The target was a bacterial ribbon-helix-helix domain-containing protein.

Target sequence: MVATARLGAERPDKPKVSRGAPARSAIEDATRPLDRMFALCPTDPSQEYKPLRRSIRLHGHSTTLRLEKAFWTVLEELAAKQGSTLAALITRIHDHCVGTDQKNLASCLRVVCLQYIETCR

Starting nanobody (numbered sequentially): DVQLVESGGGLVNPGGSLRLSCAASGRPISSLVMGWFRQAPGKEREFVVAIDADGNTLDAVSLEGRFTISRDNAKNTVYLQINSLRPEDTAVYYCASTPSNSFSALINRGPNIYWGQGTLVTVSS

Backbone model:
Amino acid sequence: MVATARLGAERPDKPKVSRGAPARSAIEDATRPLDRMFALCPTDPSQEYKPLRRSIRLHGHSTTLRLEKAFWTVLEELAAKQGSTLAALITRIHDHCVGTDQKNLASCLRVVCLQYIETCR
Amino acid sequence: DVQLVESGGGLVNPGGSLRLSCAASGRPISSLVMGWFRQAPGKEREFVVAIDADGNTLDAVSLEGRFTISRDNAKNTVYLQINSLRPEDTAVYYCASTPSNSFSALINRGPNIYWGQGTLVTVSS
């Protein structure tokens, strides 16, 4: 989108010292969402990527799910807003996911988390 | 108002097993989320495993299922069974609890977490 020939001011730009290609570190992050995200969220996100295995009862049967920590956090928030247990929430999502011919509960849960954050948070 | 006292740490050989205990007082553990964390020298404290009031469990997949939490409500005590010990498991192990009804309150280290003083596990190399 921005194939900008941003102005050919080669000079000086008030510059300090560089003569080669301009450094990109001075480029505004407004045009690059990932750069903006990393700049605005200074916490170390590595903990959010760690997979956690959780036991859950679904329709009376014990099963386990593996989701990254960030998704467990969002699911617990959604369950609290629903006034339900996490197991009840996940069971309801599971039953909806089966009705749409989805076979991977973890994938359905991740999509629900994104939809919740985008539209209902 | 919850006090936690860990015990059972010590020196063990690689490949061995160890069971840590965390005696709780002040509230029944059946009303708490209870968990174990560990901190190796020079590293940040990391989550190991937890159990909620209903008996559901949460564990770090990277630890390969070698760490199992259990509880005895009559003794108000939770346990950490550590199997197939490795030198990298050398750490201070901390018991933690929260009256919040969510694992997230514990693992995101919210403000209402009670900590024990820790027990040292050393795995000889």

All structures and binding effects below were predicted computationally, and none was measured.

## Step 1

With F103Y in CDR3, predicted affinity decreased relative to the starting design. Binder F103 had rested against R54 on the target's strand. Tyrosine adds only a hydroxyl, which may have been hard to accommodate there, but the variant could not be placed reliably enough to tell.

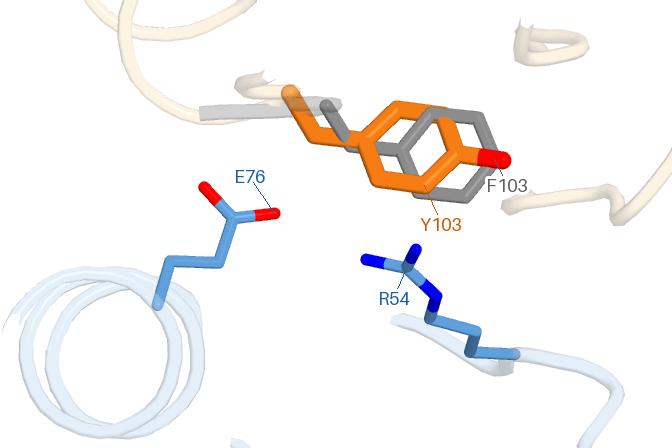
Binder change F103Y with target R54 and E76, showing the old side chain in gray, the new one in orange and target residues in blue. Each close-up shows one of several predicted models, with close polar atoms joined by dashes; the text follows the consensus of the predictions, so the two can differ.

## Step 2

The predicted effect of D52T+N56R+S102Y+N108D was strongly negative. In CDR3, S102 and N108 had hydrogen-bonded to target E76 and K69, respectively. In CDR2, N56 had grazed target S55, and D52 had no stable partner. An aspartate might seem suited to K69, but the variant's binding mode was uncertain and no single change could be blamed.

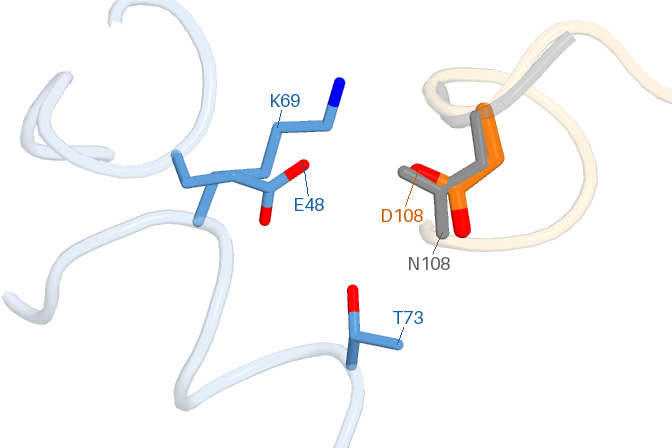
Binder N108D with target E48, K69 and T73, the variant overlaid on the earlier pose.

## Step 3

N108R alone was expected to give a much weaker binder. It replaced the small, neutral hydrogen-bond partner of target K69 with a long, positive side chain. Repulsion from the lysine was a plausible cause, although no dependable complex emerged to confirm it.

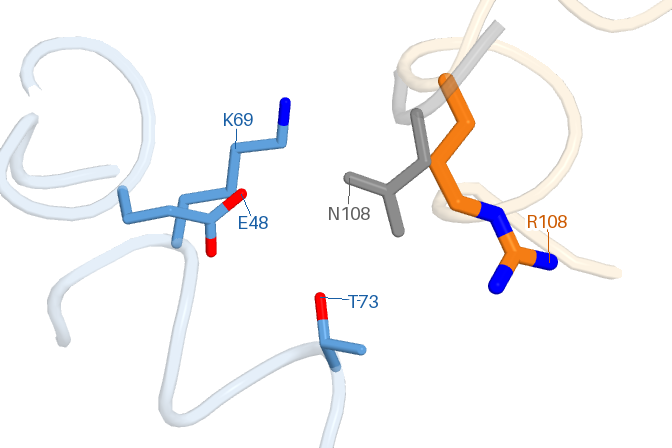
Binder N108R with target E48, K69 and T73.

## Step 4

Under D59Q+F103G, the modelled interface deteriorated sharply. D59 in CDR2 had held target R53 through a backbone hydrogen bond, packing and a salt bridge. Glutamine lacks the charge for that bridge, while glycine removed the ring that had met target R54. Either loss could have left the pose unresolved.

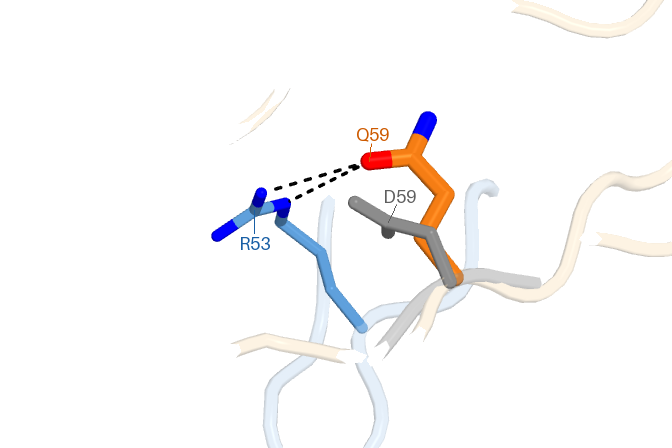
Binder D59Q with target R53.

## Step 5

Predicted affinity fell steeply with D52Q+L58E, both in CDR2. Binder D52 had made no lasting contact, whereas L58 had lain against target L52 and R54. Placing a carboxylate beside the target's leucine was probably costly despite the nearby arginine, though the changes were not separated and the variant's placement was unclear.

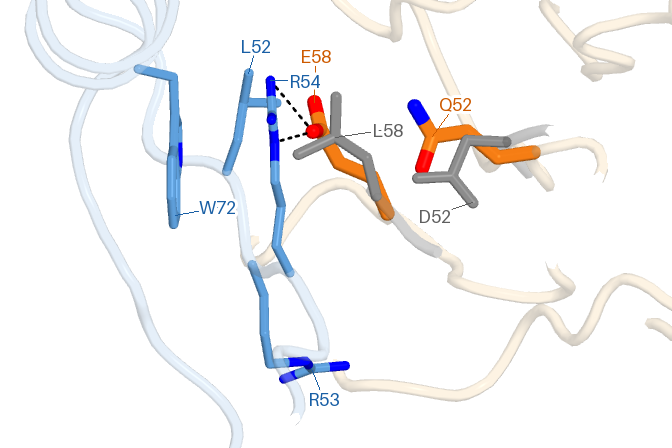
Binder L58E and D52Q with target L52, R53, R54 and W72.

## Step 6

N56D+T57A+S102L+S104D had a negative predicted effect. Binder S102 and S104 had both hydrogen-bonded to target E76; leucine has no donor side chain, and aspartate could repel the glutamate. In CDR2, N56 had been marginal and T57 had bonded to target S55 through backbone atoms, which alanine retains. Without a trustworthy pose, these explanations remained tentative.

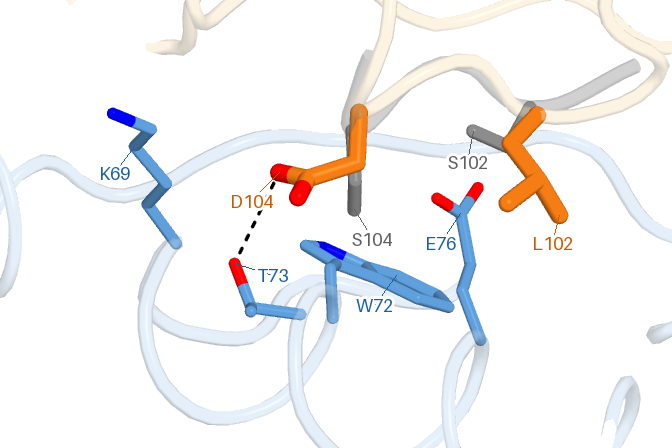
Binder S104D and S102L with target K69, W72, T73 and E76.

## Step 7

A far weaker binder was predicted for L58A+D59W+S102D+F103V, and its orientation was uncertain. The changes shrank binder L58 and F103, which had covered target L52 and R54, and removed the charge paired with target R53. They also put an acid where serine had bonded to target E76. Any of these could have contributed.

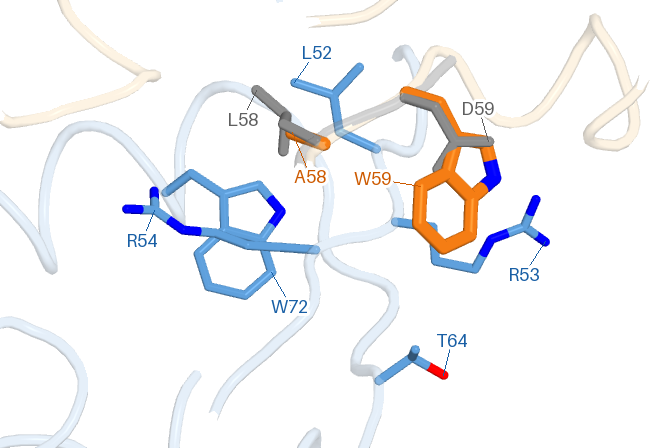
Binder D59W and L58A with target L52, R53, R54, T64 and W72, the variant overlaid on the earlier pose.

## Step 8

With N56D+I107L, the modelled interface improved greatly, and this variant became the running best. In CDR3, I107 had leaned on target K69. Leucine kept that contact, added a backbone hydrogen bond to it and reached target L52, perhaps because it branches farther from the backbone. Binder D56 had no consistent partner.

Elsewhere, binder S104 gained packing against target T73, while the hydrogen bonds from binder T57 to target S55 and from binder S102 to target E76 disappeared. The contacts pointed to L107, but neither change was tested alone.

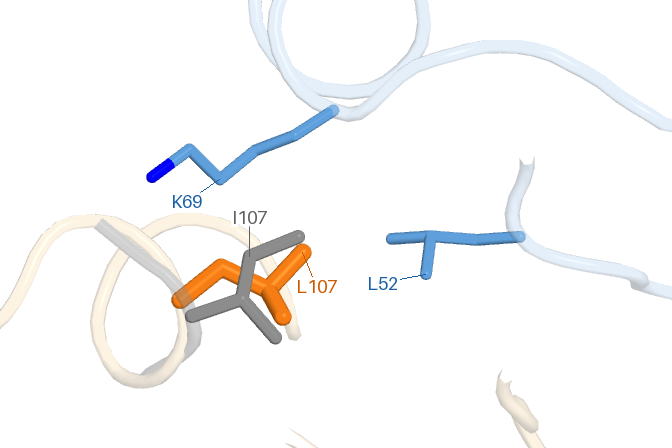
Binder I107L with target L52 and K69, the old binder overlaid on the new pose.

## Step 9

F103I+R109L, both in CDR3, greatly decreased predicted affinity. Isoleucine still met target R54 and made a backbone hydrogen bond to target E76, while binder position 109 stayed out of contact. Binder T57 and S102 even regained hydrogen bonds to target S55 and E76. The contacts did not explain the decline.

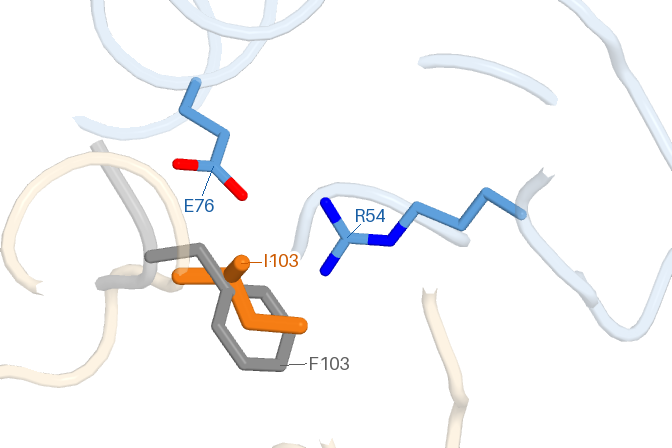
Binder F103I with target R54 and E76.

## Step 10

The predicted effect of S102F was positive, and it was carried forward. In the running best, this CDR3 serine had only brushed target E76. Phenylalanine lay against both E76 and A80 on the target's helix, suggesting that the ring covered nonpolar surface beyond serine's reach.

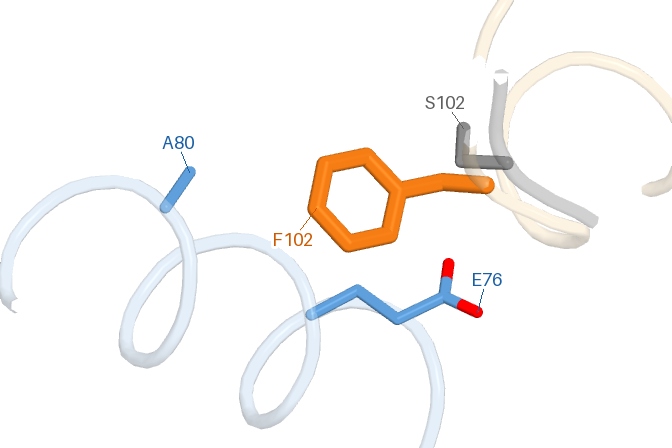
Binder S102F with target E76 and A80.

## Step 11

The modelled interface deteriorated markedly with D59S+F102R, leaving no well-defined complex. Serine could not preserve the salt bridge from binder position 59 to target R53. Arginine might have paired with target E76, but it replaced the ring that had covered E76 and A80. The two effects could not be disentangled.

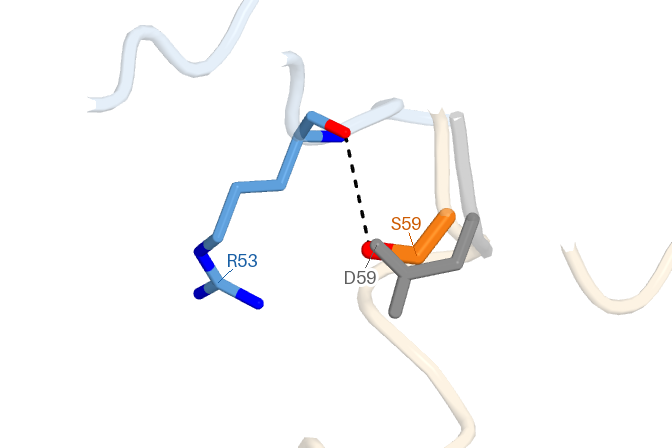
Binder D59S with target R53.

## Step 12

F102Y+F103Y+S104N+N108I was expected to bind much more weakly. Both CDR3 rings, previously against target E76, A80 and R54, acquired hydroxyls. Asparagine enlarged the serine that had fitted against target T73 and E76, and isoleucine removed the amide of N108, by then hydrogen-bonded to T73. The pose was unreliable, and only F103Y had been examined alone, with a predicted loss.

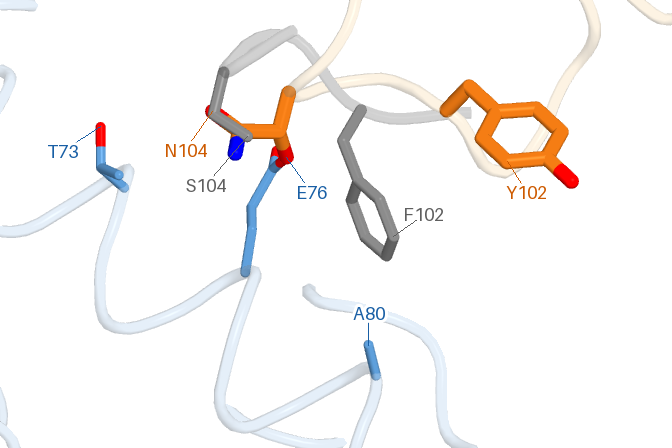
Binder F102Y and S104N with target T73, E76 and A80.

## Step 13

Predicted affinity increased with V33T+D52N+A105P+I113T, which became the running best. Binder positions 33 in CDR1 and 113 in CDR3 remained out of contact, N52 skimmed target R54 as D52 had, and P105 came lightly against target E76. Binder D56 now formed a salt bridge with R54, while L58 lost contact with that arginine. Neutralizing binder position 52 may have favored the bridge, and proline may have stiffened CDR3, but neither effect was isolated.

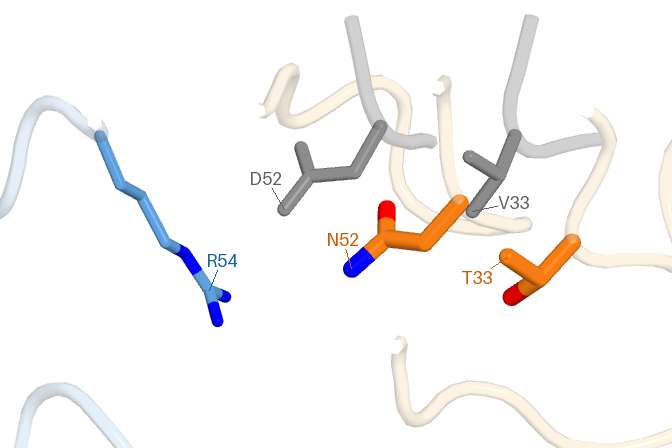
Binder D52N and V33T with target R54.

## Step 14

D59Y+F103K+S104R+R109M had a strongly negative predicted effect. Tyrosine removed the acid paired with target R53, lysine brought positive charge to the position facing target R54, and arginine may have been too large for the serine's site at target T73 and E76. Binder R109 had lacked a regular partner. No credible pose was available to distinguish these causes.

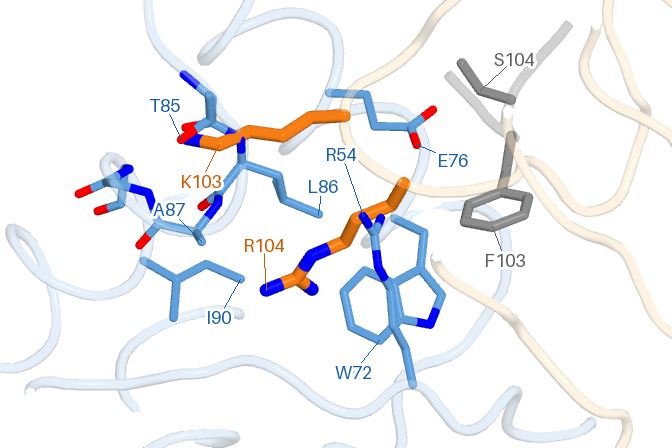
Binder S104R and F103K with target R54, W72, E76 and T85 to I90, the variant overlaid on the earlier pose.

## Step 15

N52L+F102G was predicted to be a much weaker binder. Binder position 52 stayed at the fringe of target R54, but G102 lost target A80 and scarcely reached E76. Hydrogen bonds from binder E46 to target Q47 and from binder N108 to target T73 vanished, although binder D56 and L58 gained packing against R54. Loss of the ring was the likelier cause, given step 10.

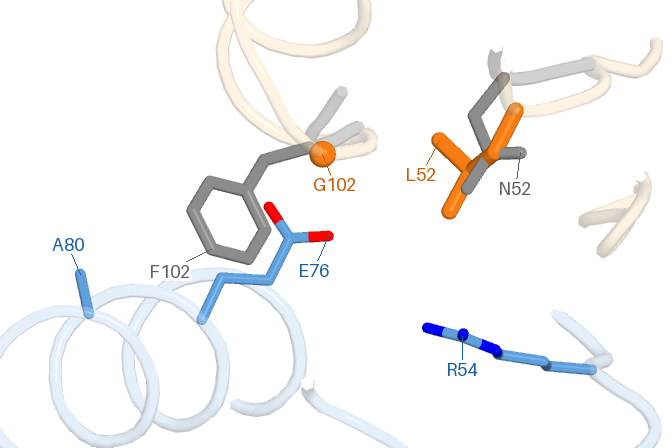
Binder F102G and N52L with target R54, E76 and A80.

## Step 16

With D59E+S104G+L107Y+G110I, predicted affinity decreased greatly. Binder E59 preserved the interactions with target R53, and I110, like the glycine before it, stayed out of contact. Y107 retained target L52 and K69 and added hydrogen bonds to T73, while binder T57 bonded to target S55 again.

However, G104 kept only its backbone bond to target E76, losing the side-chain bond and the packing against T73. Binder E44, E46 and L58 also lost contacts with target D44, Q47 and W72, respectively. These losses may have outweighed the gains.

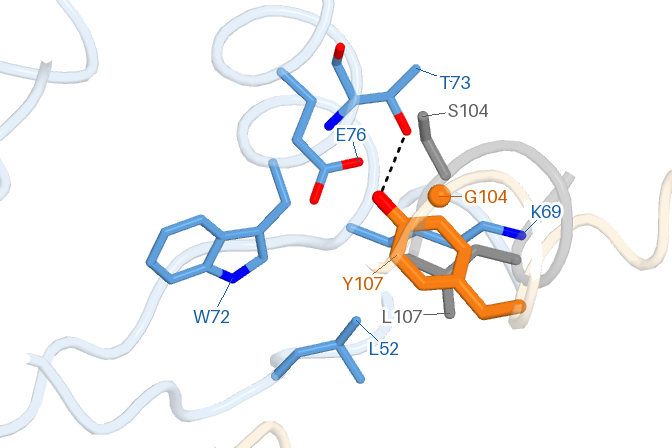
Binder L107Y and S104G with target L52, K69, W72, T73 and E76.

## Final design and target preferences

The best design came from step 13 and carried V33T+D52N+N56D+S102F+A105P+I107L+I113T. Its interface was modelled with confidence, and its predicted affinity was far above that of the starting design.

Final sequence: DVQLVESGGGLVNPGGSLRLSCAASGRPISSLTMGWFRQAPGKEREFVVAINADGDTLDAVSLEGRFTISRDNAKNTVYLQINSLRPEDTAVYYCASTPSNFFSPLLNRGPNTYWGQGTLVTVSS

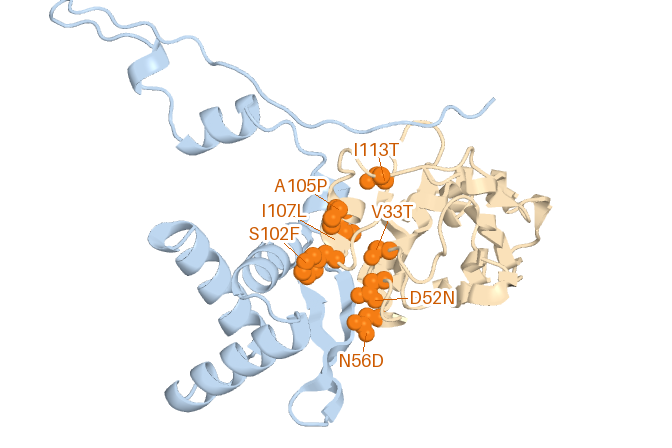
The final complex, with the target in pale blue, the binder in pale orange and side chains that differ from the start as orange spheres.

Along the target's strand, the predictions favored acidic binder residues D59 and D56 opposite R53 and R54, with F103 also against R54. Nonpolar binder residues F47, L58 and L107 surrounded target L52, with L58 extending to W72 and L107 to K69. The unchanged framework contributed V61, paired through its backbone with target P51 and touching L52, R53 and R66, and E46, which engaged target Q47 and K50.

Along the target's helix, the predictions favored a phenylalanine at binder position 102 over E76 and A80, a small hydroxyl at 104 for E76 and T73, and a neutral amide at 108 for T73. Single changes argued against tyrosine at 103 and arginine at 108. Combined changes suggested, less directly, avoiding loss of the acid at 59, charge at 58 or 103, and glycine at 102 or 104. Extra hydrogen bonds to target S55 were not enough to improve predicted binding.